Interviewer: The target is the antitoxin Xre/MbcA/ParS-like toxin-binding domain-containing protein from Pseudomonadota: MTTVSGIKPQTTDRALLGKAVVNAGKAMGLTQADVAEIVGRNRSGLIRDGIGPSSKAGELALLLIRLYRSVYALVGGDEDAMQHWLNTENRYFSDVPRELVRSAEGLVRVLYYLDAMRGKI

The starting nanobody, numbered sequentially, is: QVQLQESGGGLVQAGGSLRLSCAASGSISSLDDMGWYRQAPGKEREFVATIEYGDITKYADSVKGRFTISRDNAKNTVYLQMNSLKPEDTAVYYCAVWLLTRLNGGGTPDYWGQGTQVTVSS

This is the structural model for those sequences.
Amino acid sequence: MTTVSGIKPQTTDRALLGKAVVNAGKAMGLTQADVAEIVGRNRSGLIRDGIGPSSKAGELALLLIRLYRSVYALVGGDEDAMQHWLNTENRYFSDVPRELVRSAEGLVRVLYYLDAMRGKI
Amino acid sequence: QVQLQESGGGLVQAGGSLRLSCAASGSISSLDDMGWYRQAPGKEREFVATIEYGDITKYADSVKGRFTISRDNAKNTVYLQMNSLKPEDTAVYYCAVWLLTRLNGGGTPDYWGQGTQVTVSS
Repeated sequence: MTTVSGIKPQTTDRALLGKAVVNAGKAMGLTQADVAEIVGRNRSGLIRDGIGPSSKAGELALLLIRLYRSVYALVGGDEDAMQHWLNTENRYFSDVPRELVRSAEGLVRVLYYLDAMRGKI
Repeated sequence: QVQLQESGGGLVQAGGSLRLSCAASGSISSLDDMGWYRQAPGKEREFVATIEYGDITKYADSVKGRFTISRDNAKNTVYLQMNSLKPEDTAVYYCAVWLLTRLNGGGTPDYWGQGTQVTVSS
């Protein structure tokens, strides 16, 4: 049985995650409102209260931060190239990655694609 | 500031096992990712394994099924259990940390340990 009983969300952990996901969104060209919509929070609550890491919103926030890291690595650290990649139709998806990541299903699809491109495949 | 100290390296015969530890101190959170890289002489440092919040793990294909990463958040310590060791696993093994709040280096670790030598004899 996997337990995380020795790990409790701290006030600093909530603030840390909230700050990190907003910063990741900004680097990807997502507004605070965009980030809030993706993680299922209202914008003011996200900014004021942060996100509990073990909540549903926290899980989505961690996935969004992973997206940032994966795209950053793909484009070699060029943030303009990152935003261009996200806003350009990708033939694999027949869709724009930025629009796909607005849903949890689309976010996971984009992450899986990026893992395959970076990985040992 | 984060300091990383690896231990548990050494000499082992092929087919044997070792357990590496890496104690982290300083400004680290259970939300930060930890992991292991390795570097053989004359080769580039390569990814071995990571562990993220919620015990989500990833492994390099070359070590899947043989290596297991785990974490004790109470001690801020990450472990690498290495079984069925092969001579090609010989390398300096480095502990690594990715801080949740440091986004400029996406994909590359923010902190490294000094490394611990693992030598697998045939």

Designer: All structures and effects here come from computation, not from experiment.

Interviewer: What does p.Leu31Arg + p.Leu103Tyr do to the nanobody?

Designer: It ranks lower, so the starting design remains the template. Neither version docks convincingly, leaving no contacts to explain these CDR1 and CDR3 changes.

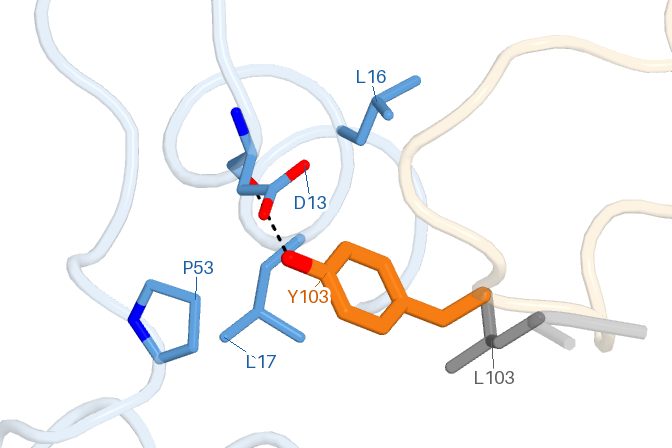
The p.Leu103Tyr site, with the old binder overlaid on the new pose: old side chain gray, new orange, and target Asp13, Leu16, Leu17 and Pro53 blue. Each close-up shows one of several predicted models, with close polar atoms joined by dashes; a bond that most other predictions lack is treated as absent in the text.

Interviewer: And p.Ile56Glu + p.Gly105Ile, in CDR2 and CDR3?

Designer: That is a poorer predicted binder, and the template stays. Its placement is again too uncertain to interpret.

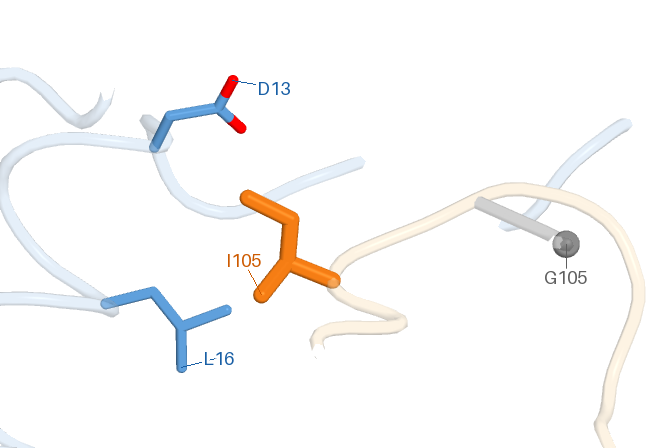
Substitution p.Gly105Ile with target Asp13 and Leu16, the old binder overlaid on the new pose.

Interviewer: What about p.Leu103Tyr alone?

Designer: It also ranks lower and is dropped. Tyrosine is unfavorable here even without Arg31, though no reliable pose shows why.

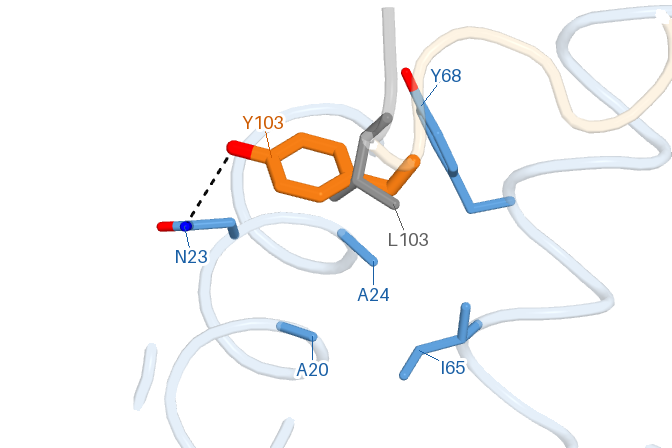
Substitution p.Leu103Tyr with target Ala20, Asn23, Ala24, Ile65 and Tyr68.

Interviewer: How does p.Leu103His + p.Gly106Asp fare?

Designer: This CDR3 pair is predicted to impair binding and is set aside. The docking remains unresolved, as does each substitution's role.

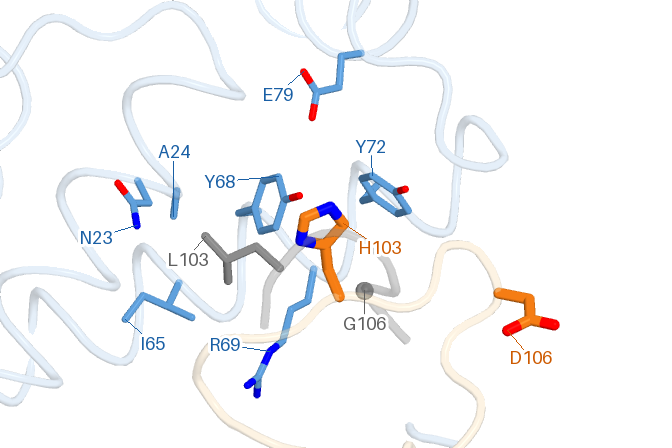
Substitutions p.Leu103His + p.Gly106Asp with target Asn23, Tyr68, Arg69 and Tyr72.

Interviewer: What happens with p.Leu100Ile?

Designer: It ranks higher and becomes the template. A credible pose emerges, with Ile100 in CDR3 against Ala20 and Ile65, a nonpolar patch on the target's helices. Isoleucine branches nearer the backbone than leucine, which may help settle the loop.

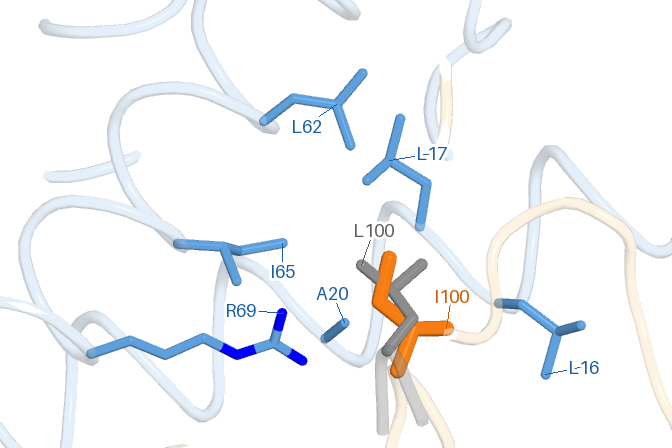
Substitution p.Leu100Ile with target Leu16, Ala20, Leu62 and Ile65.

Interviewer: And p.Glu52Ser + p.Thr101Ser?

Designer: The pair is predicted to improve binding, and both carry forward. In CDR2, Glu52's salt bridge to target Arg66 disappears, and serine finds no lasting partner. Ser101 only grazes target Leu16, where threonine packs, but binder Leu103 gains contact with target Ala20. Smaller side chains may let the loops seat better, though neither substitution can be credited alone.

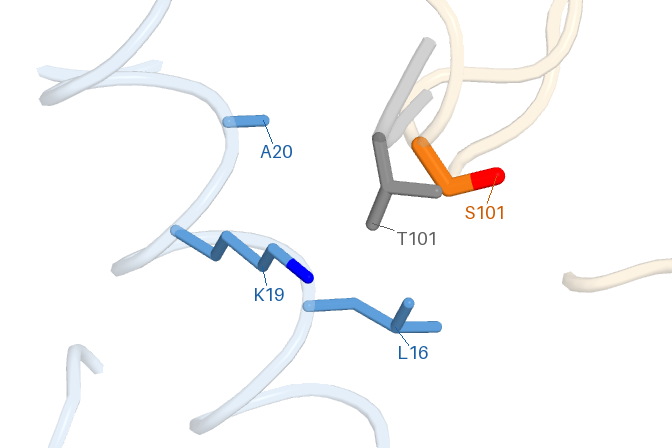
Substitution p.Thr101Ser with target Leu16, Lys19 and Ala20.

Interviewer: What comes of p.Leu99Asn + p.Ile100Leu?

Designer: It is expected to be a weaker binder, so the template holds. Position 99 loses its faint contact with target Arg69. Leu100 reaches target Leu16 as well as Ala20 and Ile65, but binder Leu103 loses its packing against target Asn23. This fits the earlier preference for isoleucine, although Asn99 may contribute.

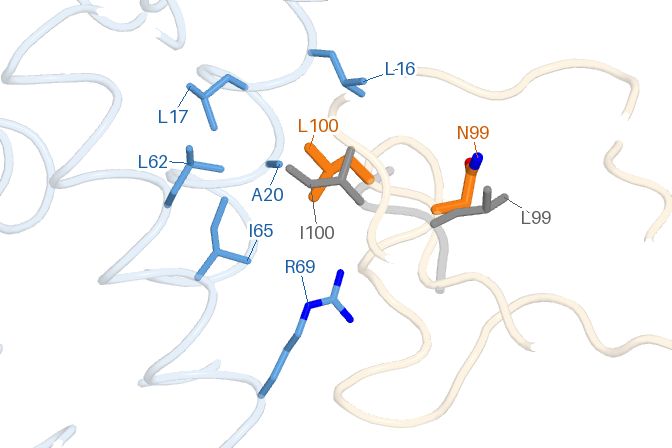
Substitutions p.Leu99Asn + p.Ile100Leu with target Leu16, Ala20, Ile65 and Arg69.

Interviewer: How does the round with p.Leu31Arg + p.Leu103Phe go?

Designer: It ranks far lower and is discarded. In the template, Leu31 rests on target Asp13 and Pro53, while Leu103 lies against target Ala20, Asn23, Ala24 and Tyr68. The variant has no dependable pose. A long charged side chain or a rigid ring may fit these sites poorly, but the effects cannot be separated.

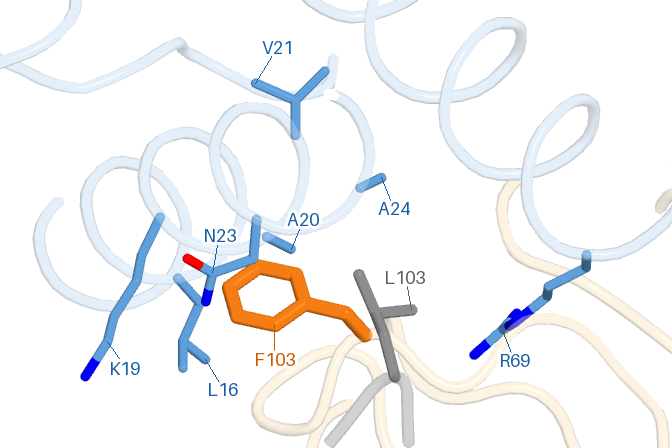
Substitution p.Leu103Phe, overlaid on the earlier design's pose, with target Ala20, Asn23 and Ala24.

Interviewer: And p.Leu103Ile + p.Thr108Gly?

Designer: That gives a better predicted binder, the new template. Ile103 keeps leucine's packing partners, though not its backbone hydrogen bond to target Tyr68. Gly108 brushes target Tyr72, whereas threonine has no stable contact.

Elsewhere, binder Lys58, Trp98 and Ile100 gain packing against target Asp115, Arg69 and Leu16, respectively. Binder Ser29 loses a hydrogen bond to target Asp13, and Lys58 no longer sits near the like charge of target Arg118. The benefit may come from this wider adjustment, which belongs to the pair.

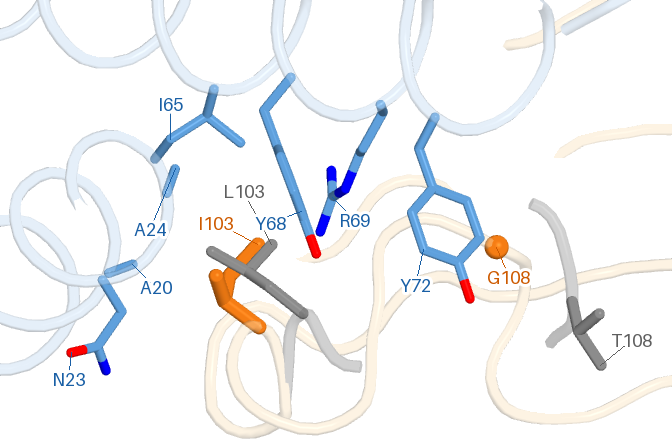
Substitutions p.Leu103Ile + p.Thr108Gly with target Ala20, Asn23, Ala24, Tyr68 and Tyr72.

Interviewer: What about p.Ser30Glu + p.Gly106Ser?

Designer: Predicted binding is greatly impaired, and neither is kept. The template's Ser30 lightly touches target Asp13, and its Gly106 skims target Tyr68 and Tyr72. The variant cannot be placed reliably. Glutamate might repel the aspartate, or serine might disturb a turn that needs glycine.

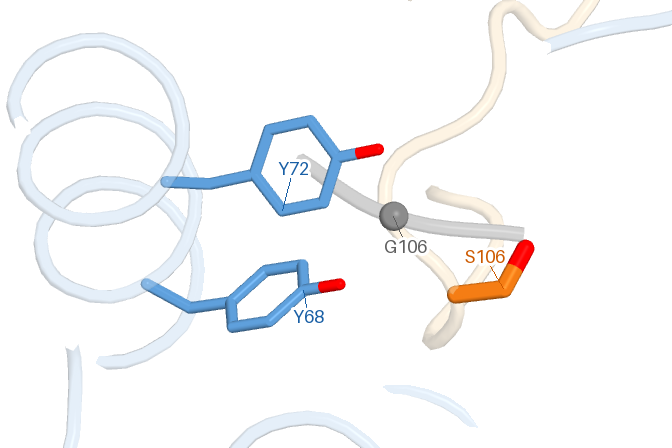
Substitution p.Gly106Ser with target Tyr68 and Tyr72.

Interviewer: Where does p.Ser101Phe rank?

Designer: Far lower, so serine stays. The ring retains a slight contact with target Leu16 and adds one with Ala20, while binder Gly107 loses its backbone hydrogen bond to target Tyr68. The bulk seems to disturb CDR3 while adding little packing.

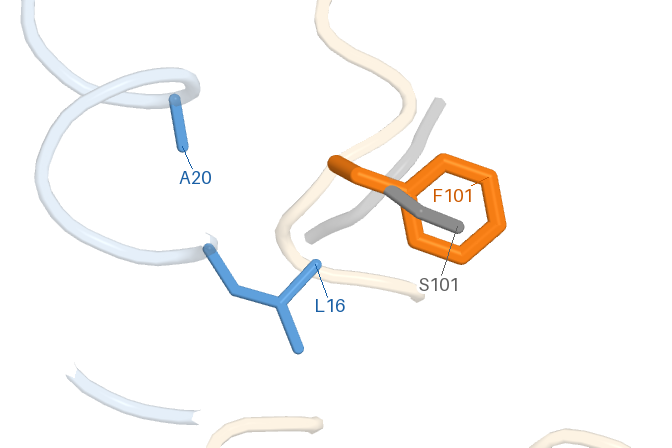
Substitution p.Ser101Phe with target Leu16 and Ala20.

Interviewer: And p.Ser30Met + p.Ile56Gln?

Designer: It ranks about level, leaving the template unchanged. Methionine, like serine, only grazes target Asp13. Position 56 loses a marginal contact with target Arg66, and binder Asp61 gains packing against target Gly119. Both substituted positions appear peripheral.

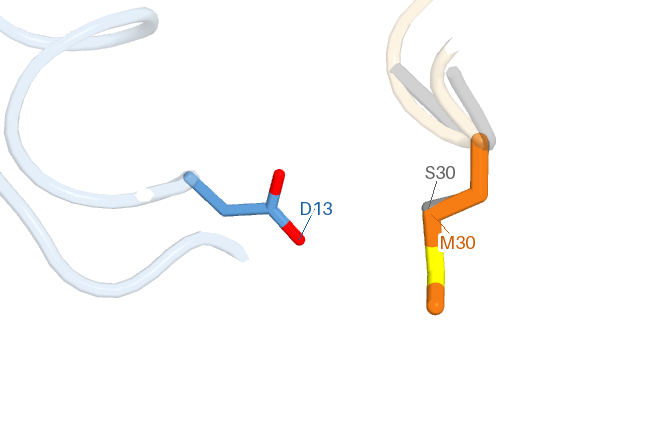
Substitution p.Ser30Met with target Asp13.

Interviewer: What does p.Gly106Pro do?

Designer: It is expected to be a much weaker binder, so glycine remains. Proline brushes target Tyr72 but no longer Tyr68. Binder Gly107 switches its backbone hydrogen bond from Tyr68 to Tyr72, and Lys58 loses its packing against target Asp115. Proline's constrained backbone probably reshapes the loop.

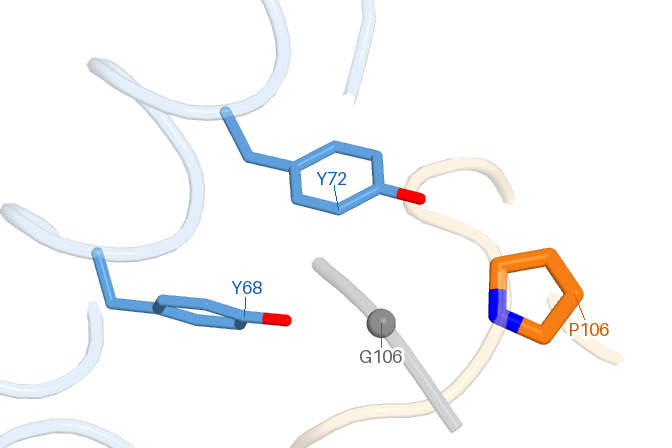
Substitution p.Gly106Pro with target Tyr68 and Tyr72.

Interviewer: How about p.Tyr53Phe?

Designer: Predicted binding is essentially unchanged, and the template keeps tyrosine. Either ring in CDR2 lies against target Pro53 and Leu62, suggesting that the hydroxyl adds little.

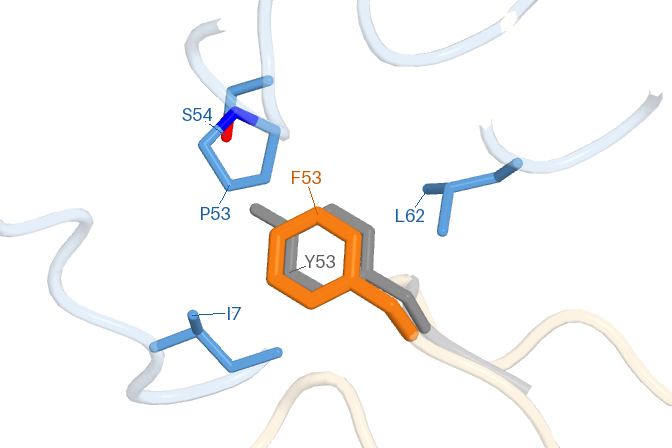
Substitution p.Tyr53Phe with target Ile7, Pro53, Ser54 and Leu62.

Interviewer: And p.Leu31Thr + p.Asn104Leu?

Designer: This is a far poorer predicted binder and is not retained. The shorter Thr31 keeps target Asp13 and Pro53 but loses Leu16. Leu104 still meets target Asn23 but cannot make asparagine's hydrogen bond, and the pose shifts. Either loss could matter.

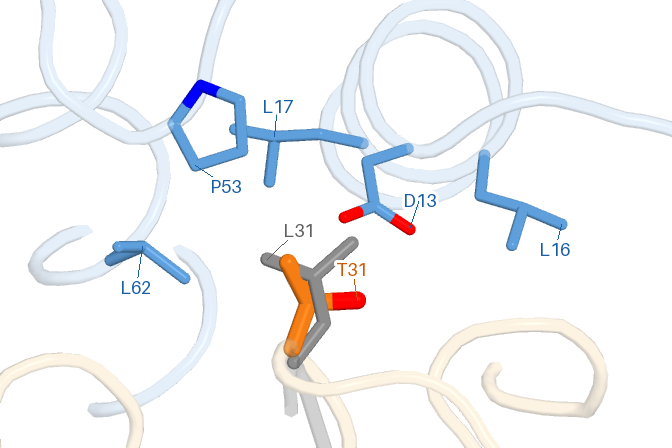
Substitution p.Leu31Thr with target Asp13, Leu16 and Pro53.

Interviewer: Which design is best overall?

Designer: The one carrying p.Glu52Ser + p.Leu100Ile + p.Thr101Ser + p.Leu103Ile + p.Thr108Gly. It ranks far above the start, with moderate confidence in its predicted interface: QVQLQESGGGLVQAGGSLRLSCAASGSISSLDDMGWYRQAPGKEREFVATISYGDITKYADSVKGRFTISRDNAKNTVYLQMNSLKPEDTAVYYCAVWLISRINGGGGPDYWGQGTQVTVSS

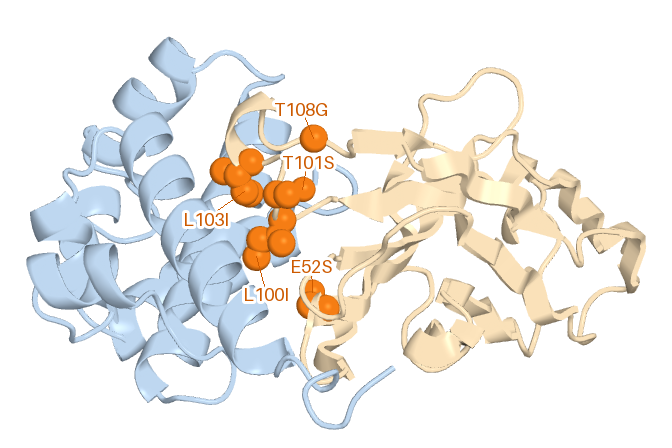
The final complex, target pale blue and binder pale orange, with side chains that differ from the start as orange spheres.

Interviewer: What does this target want from a binder?

Designer: The predictions favor branched aliphatic side chains against its helices: Ile100 on target Leu16 and Ala20, Ile103 on target Ala20, Asn23, Ala24 and Tyr68, and Leu31 reaching target Leu16. A ring at binder position 53 covers target Pro53 and Leu62, and Trp98 lies against target Arg69.

Polar contacts complete the modelled interface. Binder Asp33 and Lys58, neither varied here, form salt bridges with target Arg69 and Asp115, respectively. Binder Asn104 hydrogen-bonds to target Asn23, and the Gly107 backbone to target Tyr68.

The predictions also favor a small residue at binder position 101 and glycine at 106. They disfavor tyrosine at 103 and, on paired evidence only, other rings there, glutamate at 30, and replacing Leu31 or Asn104.